Q: The target is a quorum-quenching N-acyl-homoserine lactonase from Hyphomicrobiales: MGAHSIWVLEYSRSPVHPVSGVFYGAHNQGTMNLPFAYILIKTGDAVVLVDVGHDAADFGGQIAHSIGVTGWTPPDIVLGECGIRPADVTHVILTHAHFDHIGGLKFFPNAKIFIQKKELESWMWILANGRRFRSLQAGLNPADILYLTKANIEGRLELVEGERENLVPGIHVYPAFDTHTAGSQYVVVETGDGADKYVLSGDVVYTYSNLTGGDANDPCFVPPGLANGSQTRLIESADEMLKIVGMDERRIVPMHEEKLSEIYPSRVTDRELTLVEICLADGERSRV

The starting design is a 64-residue minibinder: SKFRFRDYLESDDDDEDDPLGRFFLAVLDFFREQGDDQYKSAGFESEEDFLDFADKVFERFYDR

The predicted pose of the binder on its target:
């Protein structure tokens, strides 16, 4: 049917993540279970990751611990469920630079890395301010930004400016600036000769409840609570994503949605992590 | 002319309007607070390796 396979790979989770970070205005409403995932795309000779998770052993691991993250599993085990080694990854597309999306870059030595120029610039600016500005650093490991500057000098990083269509054939990036972060981007996968489109939302949309407000029969946008940008821009970007997929919410693929396994074929691995199979290229072996 | 990050660190003139210097100083302060092991997570063997890198970036940026 198409040229692309897409899997969502849980690599850790928090059973006690604050609700207020996921839903704007949800003050004092306790905690929720939140999976942490990255997305594997295979097409032709390209092995693409959209985001790379966090590390367990660095400051990103300390951030993870502070929000109750457990079950962290290294990329060689997680990708191994799809027969992929970290060294096989050819492209990494970063939606943004929070710890849980960028912290695993060191595990992918052969990958060309893609992030918005605005994302890198904004984090360097944030870090260059004094301690009064430190609330803007929520979810950031400063070492990850340094790693990006090193990767850039070494020729492993490409800075994207706005839209980049066919970064890999059928894989496109679009800006979601001034939303979750200053330079957020989302990924569109176009397969089946344009008949099938999927949007990989990053943290513009954490869960399907951000699109519906919890009632699909009377939907209301509820943007994520954690943002350095505008709640209005978050909603506008989510609406753009819906329009791209013809208003079919199931074609938006969030990285923090535990209900993906109710929509798409899935299994639970020996590490008790969920593997979700969004679509398969012609001739690709199912991993679920 | 060469202007290194190490020269920035030794300057008695505070970093009035040097965003690159402030960025590397913030990162240096972060590593010093967290301990040497954090350098390896960012791809550096040591503080000296980091300082050498920052010097190269400064030299490239200011050696026009």
């Amino acid at each position: 049917m198409g040229a692309h396979s897409i899997w969502v790979l849980e690599y850790s989770r928090s059973p006690v993540h604050p609700v207020s970070g996921v839903f704007y205005g949800a003050h004092n409403q306790g905690t929720m279970n939140l999976p942490f995932a990255y997305i594997l795309i295979k097409t032709g000779d390209a092995v693409v990751l959209v985001d790379v998770g966090h590390d367990a052993a660095d400051f990103g691991g300390q951030i993870a611990h502070s929000i109750g993250v457990t079950g962290w599993t290294p990329p060689d085990i997680v990708l191994g469920e799809c027969g992929i080694r970290p060294a096989d990854v050819t492209h990494v597309i970063l939606t943004h630079a929070h710890f849980d999306h960028i912290g695993g870059l060191k595990f992918f030595p052969n990958a060309k890395i893609f992030i918005q120029k605005k994302e890198l610039e904004s984090w360097m600016w944030i870090l260059a301010n004094g301690r009064r500005f430190r609330s803007l650093q929520a979810g950031l490991n400063p070492a990850d930004i340094l790693y990006l500057t090193k990767a850039n000098i070494e020729g492993r990083l490409e800075l994207v400016e706005g839209e980049r269509e066919n970064l890999v054939p059928g894989i496109h990036v679009y800006p979601a600036f001034d939303t979750h972060t200053a330079g957020s981007q989302y990924v569109v996968v176009e397969t089946g000769d344009g008949a099938d489109k999927y949007v990989l939302s990053g943290d513009v949309v954490y869960t399907y409840s951000n699109l519906t407000g919890g009632d699909a029969n009377d939907p209301c946008f509820v943007p994520p609570g954690l943002a350095n940008g505008s709640q209005t821009r978050l909603i506008e970007s989510a609406d753009e994503m819906l329009k791209i997929v013809g208003m079919d919410e199931r074609r938006i693929v969030p990285m923090h949605e535990e209900k993906l396994s109710e929509i798409y074929p899935s299994r639970v691995t020996d590490r008790e992590l969920t593997l979700v199979e969004i679509c398969l290229a012609d001739g690709e072996r199912s991993r679920v | 002319s060469k202007f290194r990050f190490r020269d920035y660190l030794e300057s008695d003139d505070d970093d009035e309007d040097d965003p690159l210097g402030r960025f590397f100083l913030a990162v240096l302060d972060f590593f010093r607070e967290q301990g040497d092991d954090q350098y390896k997570s960012a791809g550096f063997e040591s503080e000296e390796d980091f300082l050498d890198f920052a010097d190269k970036v400064f030299e490239r940026f200011y050696d026009r």

Where do they meet?

A: Mostly on the target's helices. Its Met124, Leu127, Ala128, Pro142, Ala143, Ile145, Leu146, Thr149 and Ile153 form a largely nonpolar surface, met by binder residues including Phe23, Phe30, Phe31, Phe50 and Phe53. Binder Gln34, Gln38 and Ser41 meet a more polar area around target Asp58, Phe59, Gln62 and Lys106. All structures and binding effects here are computed, not measured, and may be mistaken.

Q: Does mutating binder Pro19 to Ile improve affinity?

A: Yes, predicted affinity improves. In the binder's second helix, proline only grazes target Ala128. Isoleucine lightly touches both Ala128 and Trp125, and binder Ala42 gains contact with target Leu146. A larger nonpolar side chain that also suits a helix may explain the gain. This candidate becomes the template, the best design so far, on which mutations are made.

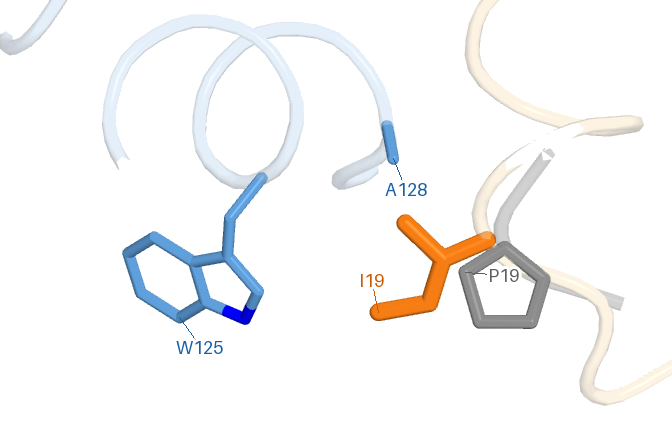
Pro19 to Ile, with the old side chain gray, the new one orange, and target Trp125 and Ala128 blue. Throughout, dashed lines are the polar contacts of just the one model drawn; the description keeps to bonds found in a majority of the models.

Q: Is Val27 to Gly bad news for binding?

A: No, predicted binding rises, and the template takes on Gly27. Valine, in the second helix, rests against target Leu146, which glycine hardly reaches. Binder Phe23 now meets Leu146 and binder Phe30 meets target Ala143, while binder Ala42 and Phe44 let go of Leu146. Removing the side chain plausibly lets the neighboring rings settle closer.

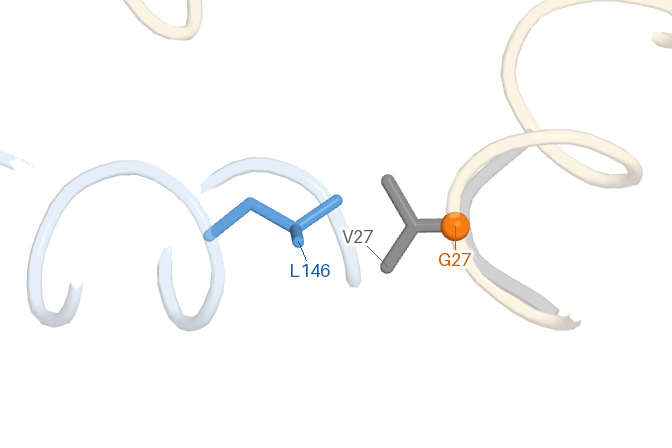
Val27 to Gly, beside target Leu146.

Q: With Gly43 to Glu, does the binder become less sticky toward the target?

A: Yes, far less sticky in the prediction, so Gly43 stays. This loop glycine brushes target Tyr147 and Lys150. Glutamate finds no lasting partner, despite that lysine's opposite charge, and the binder shifts position. The loop may need glycine's small size or its unusual backbone angles.

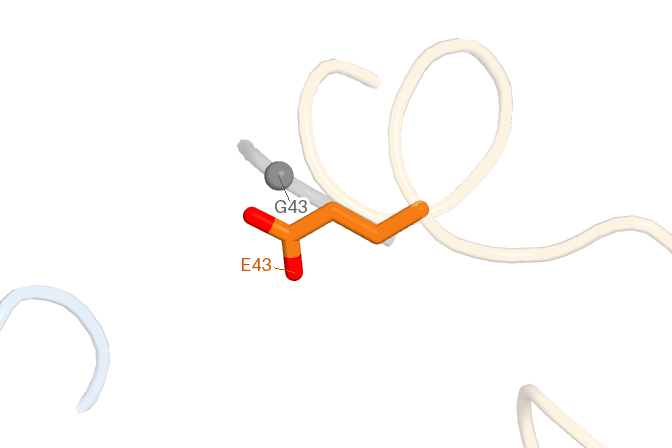
Gly43 to Glu, with the old binder laid onto the new pose and no target residue near enough to draw.

Q: If a candidate with Gln34 to Lys and Gln38 to Asp were built, would it beat the template?

A: Probably not; they are predicted to be about even, and neither mutation is kept. Binder position 34 leans on target Phe59 either way. In the third helix, Asp38 retains glutamine's contact with target Asp58 and its hydrogen bond to the Phe59 backbone, but brings a like charge close to Asp58. Binder Ser41 trades its backbone hydrogen bond to target Lys106 for side-chain bonds to Asp58 and Lys106. Gains and costs may cancel.

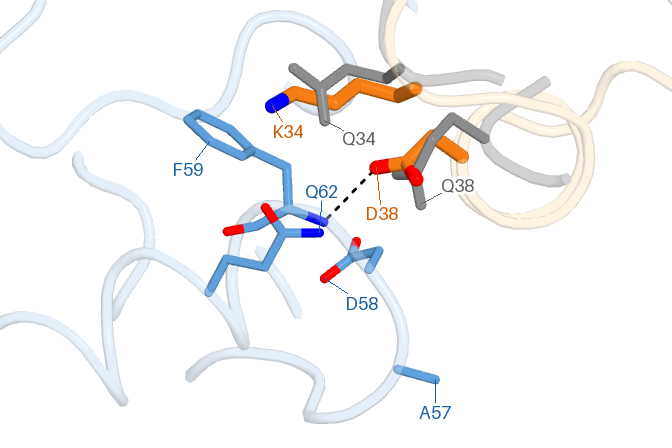
Gln34 to Lys and Gln38 to Asp, with target Ala57, Asp58, Phe59 and Gln62.

Q: How would Gly27 to Trp change the binder's engagement with the target?

A: It greatly weakens predicted engagement, so the template keeps glycine. Gly27 lies just within reach of target Leu146; with tryptophan, the binder cannot be placed reliably, so its contacts are unknown. Since glycine also outdoes valine, the likely lesson is that there is very little room here.

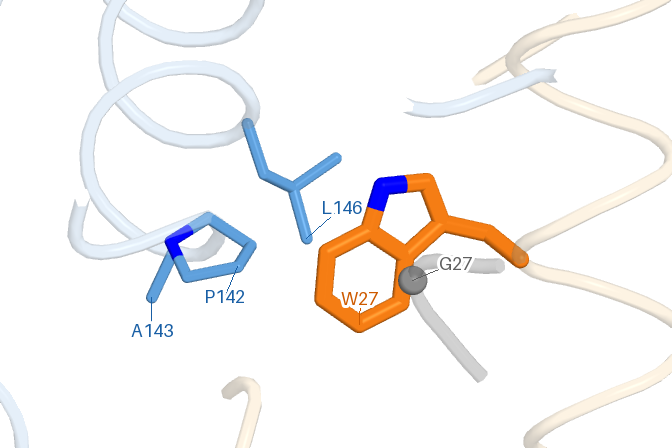
Gly27 to Trp, with target Pro142, Ala143 and Leu146.

Q: Does Ser46 to Asp improve affinity?

A: No, predicted affinity is steady, and Ser46 stays. Neither residue keeps a contact with the target from this binder loop, so the added charge presumably faces water.

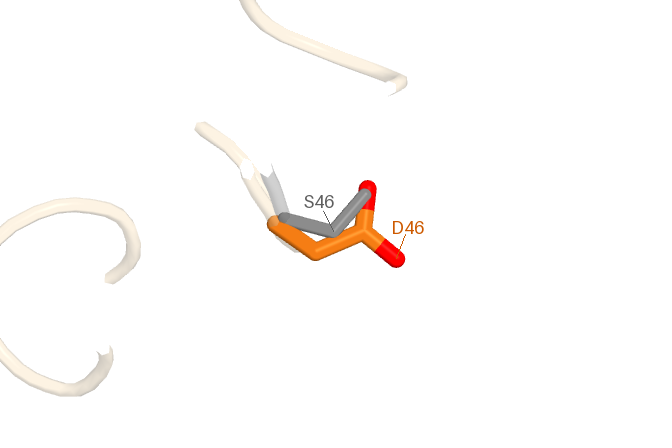
Ser46 to Asp, with no target residue near enough to draw.

Q: Is Phe23 to Met bad news for binding?

A: Yes, predicted binding suffers badly, and the mutation is dropped. From the second helix, the phenylalanine ring lies against target Met124, Leu127, Ile145, Leu146 and Thr149. Methionine retains only Met124. It is nonpolar too, but a slim, flexible chain apparently cannot bridge these target helices as a broad ring does.

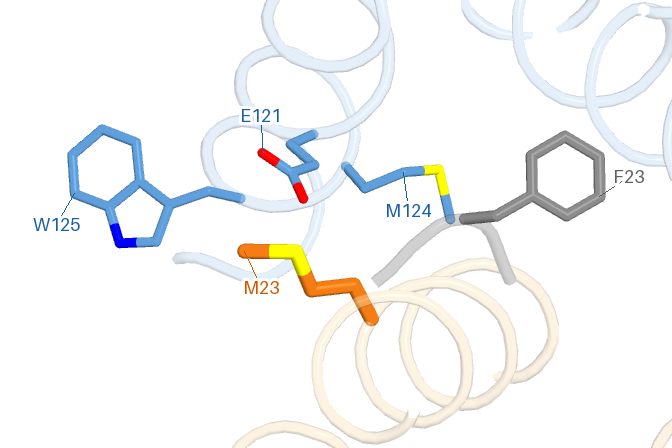
Phe23 to Met, with the old binder laid onto the new pose and target Glu121, Met124 and Trp125.

Q: With Asp37 to Ala and Gln38 to Asp, does the binder become less sticky?

A: No, it is predicted to become stickier, and both third-helix mutations enter the template. Asp37 has no stable target contact, while alanine skims target Ala57. Asp38 preserves the contact with target Asp58 and the hydrogen bond to the Phe59 backbone. Binder Ser41 again swaps its backbone bond for side-chain bonds to target Asp58 and Lys106, and the backbone of binder Gly43 gains a hydrogen bond to target Lys150.

Alanine favors helices, and removing Asp37 may offset the new negative charge near target Asp58. Neither mutation appears alone, though, so the credit belongs to the pair.

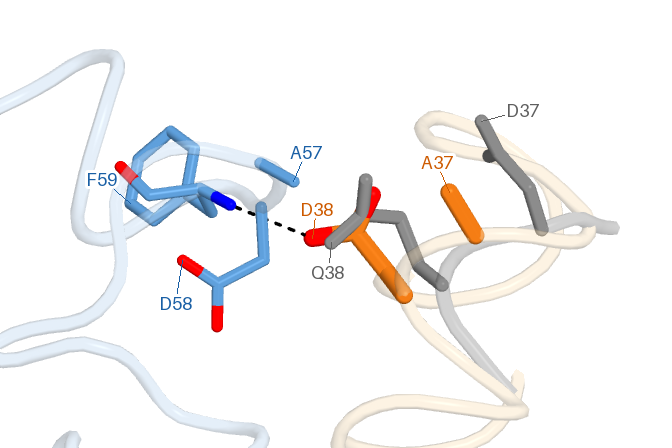
Asp37 to Ala and Gln38 to Asp, with target Ala57, Asp58 and Phe59.

Q: Would a candidate with Phe53 to Ser and Arg60 to Val beat the template?

A: Probably not; it is predicted to fall short and is set aside. Both positions lie in the binder's fourth helix. Phe53 covers target Thr149, Lys150 and Ile153, whereas serine scarcely reaches Lys150. Valine loses arginine's faint touch on Ile153. Elsewhere, binder Ile19 and Gln34 slip off target Ala128 and Phe59, and binder Asp38 nears the like charge of target Asp58, though binder Ser41 gains a hydrogen bond to target Asp55. Losing the ring is a plausible cause, but the two mutations cannot be separated.

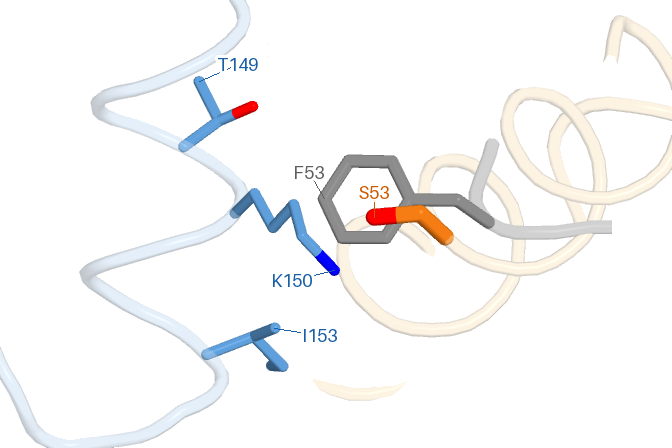
Phe53 to Ser, with target Thr149, Lys150 and Ile153.

Q: How would Arg22 to Gln change engagement?

A: It leaves predicted engagement about unchanged, and Arg22 remains. This second-helix arginine rests on target Ala128 and hydrogen-bonds to its backbone. Glutamine keeps the contact without the bond, suggesting that the bond adds little, perhaps because water can replace it.

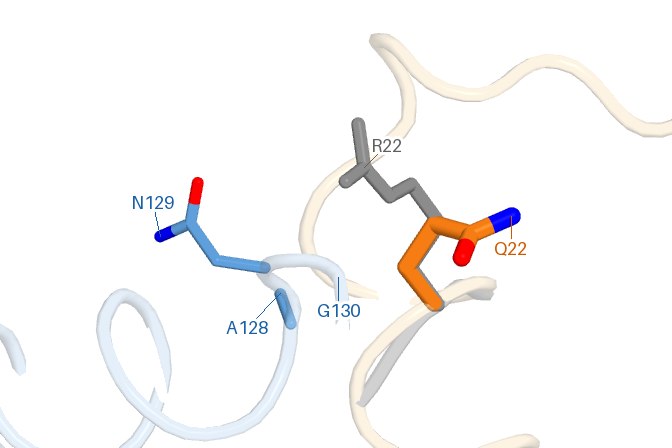
Arg22 to Gln, with target Ala128, Asn129 and Gly130.

Q: Do Phe23 to Val and Phe50 to Leu together improve affinity?

A: No, predicted affinity drops sharply, so both rings stay. Valine reaches target Met124 and Ala128 but gives up Leu127, Ile145, Leu146 and Thr149. In the fourth helix, Leu50 only grazes target Leu146, where phenylalanine sits snugly. Binder Gln34 also leaves target Phe59, and binder Asp38 approaches target Asp58. The result fits the earlier loss with methionine at 23, although either smaller side chain could contribute.

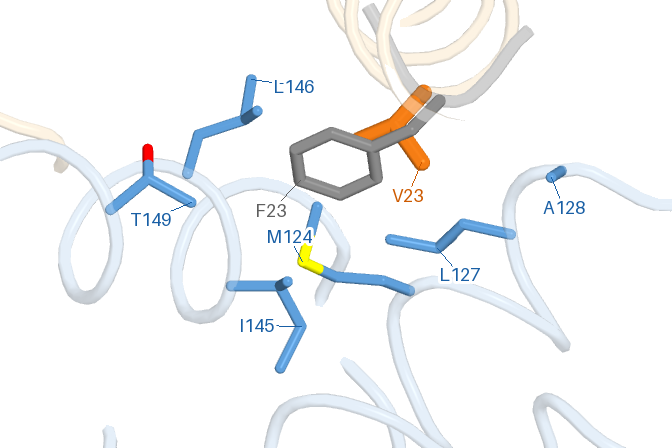
Phe23 to Val, with target Met124, Leu127, Ala128, Ile145, Leu146 and Thr149.

Q: Is Ala42 to Tyr bad news for binding?

A: Yes, modelled binding suffers heavily, and the template is unchanged. Alanine, in the third helix, tucks against target Ala143. Tyrosine touches target Asp58, Lys106, Ala143, Asp144 and Tyr147, with hydrogen bonds to Asp58, Asn141 and Asp144. But the binder moves, and its Ser41 loses hold of Asp58 and Lys106. The bulky ring seems to win its contacts by displacing a better arrangement.

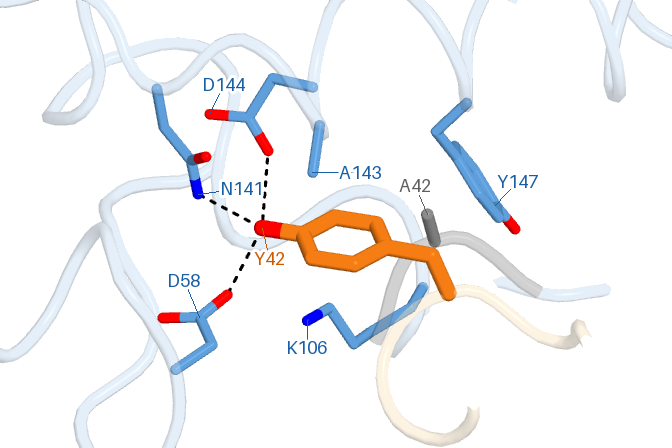
Ala42 to Tyr, with target Asp58, Lys106, Asn141, Ala143, Asp144 and Tyr147.

Q: With Ser41 to Asn and Ala42 to Leu, does the binder become less sticky?

A: Yes, it is expected to be much less sticky, and neither is kept. In the template, Ser41 bonds to target Asp58 and Lys106, and Ala42 fits against target Ala143. This candidate has no dependable bound structure to compare. Both replacements are larger, so crowding is a reasonable guess.

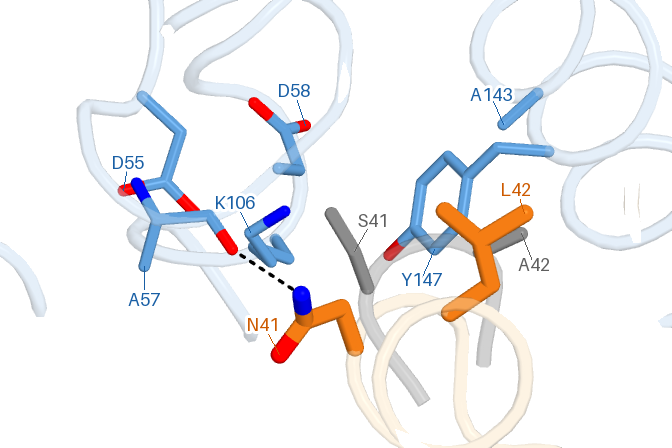
Ser41 to Asn and Ala42 to Leu, with target Asp55, Ala57, Asp58, Lys106, Ala143 and Tyr147.

Q: If the Arg60 to Met candidate were built, would it beat the template?

A: Probably not; predicted binding is about even, so Arg60 stays. Methionine settles onto target Ile153, which arginine only brushes, while binder Gly43 loses its backbone bond to target Lys150. Extra nonpolar contact at this edge appears to bring no net benefit.

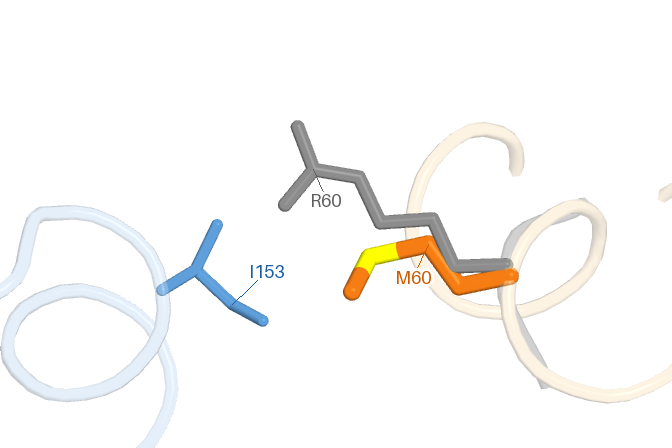
Arg60 to Met, beside target Ile153.

Q: How would Leu20 to Gln change engagement?

A: It weakens predicted engagement, and Leu20 is retained. This second-helix leucine lightly touches target Met124, while glutamine holds no contact. The bond from binder Gly43 to target Lys150 also goes, but it does so with Met60 at no net cost. The contacts don't fully explain this result; leucine may help support the binder's own fold.

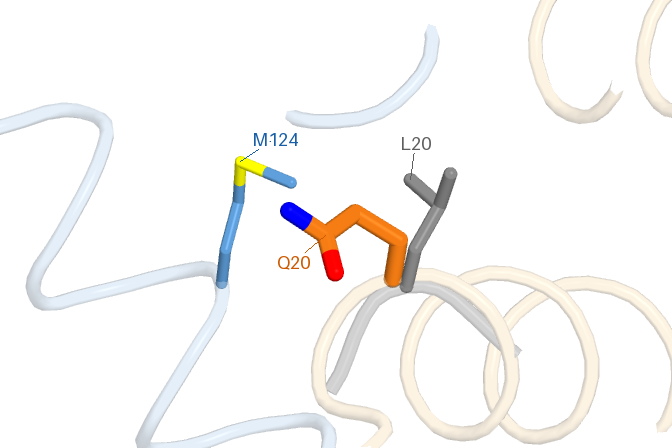
Leu20 to Gln, beside target Met124.

Q: Do Gly43 to Glu and Phe53 to His improve affinity?

A: No, computed affinity drops steeply, and both are discarded. In the template, Gly43 bonds to target Lys150, and Phe53 lies across target Thr149, Lys150 and Ile153. This candidate's placement is too uncertain to assign contacts. Glu43 alone already causes a large predicted loss, so the effect of the smaller, more polar histidine is unknown.

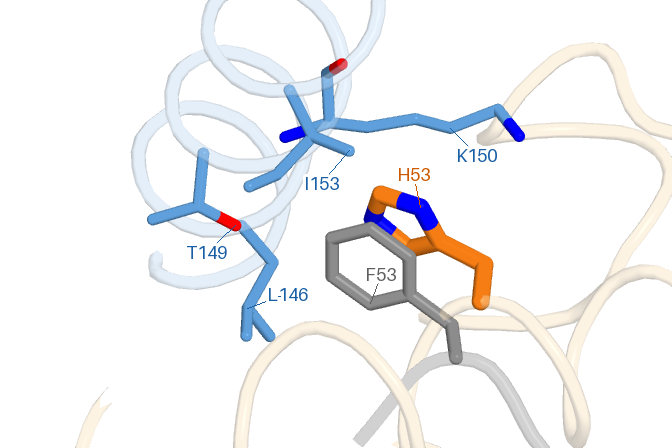
Phe53 to His, with the candidate laid onto the earlier design's pose and target Leu146, Thr149, Lys150 and Ile153.

Q: Which design is best overall?

A: The one carrying Pro19 to Ile, Val27 to Gly, Asp37 to Ala and Gln38 to Asp. It is predicted to bind far better than the starting design, with a confidently modelled interface.

Its sequence is: SKFRFRDYLESDDDDEDDILGRFFLAGLDFFREQGDADYKSAGFESEEDFLDFADKVFERFYDR

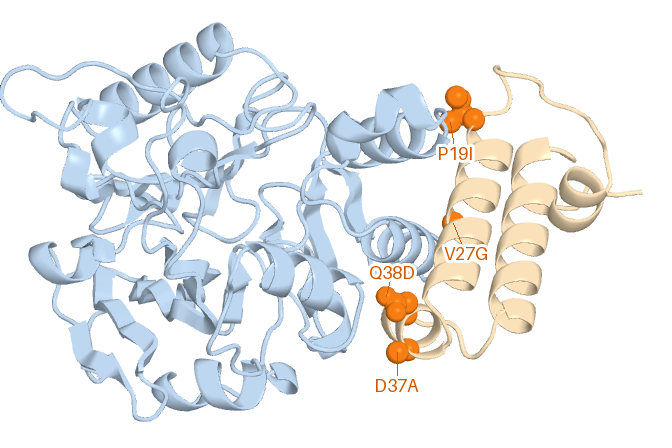
The whole final complex, with the target pale blue, the binder pale orange, and side chains that differ from the start as orange spheres.

Q: What does this target want from a binder?

A: The predictions favor broad nonpolar rings over the target surface around Leu146. Binder Phe23 is the clearest case, joined by Phe24, Phe30, Phe31 and Phe50, with Phe44, Phe53 and Val57 extending the cover toward target Lys150 and Ile153. They also favor nonpolar Ile19 and Leu20 on the binder, near target Ala128 and Met124.

Among those rings, they favor small binder residues: glycine at 27 and 43, and alanine at 42. At the polar edge, they favor binder Ser41 bridging target Asp58 and Lys106, alongside the binder's Ala37 and Asp38 pair.

The single mutations at binder positions 22, 46 and 60 make little predicted difference. What the predictions argue against is shrinking the central rings, putting a polar residue at 20, or adding bulk at 27, 42 or 43, even when the larger side chain makes more contacts of its own.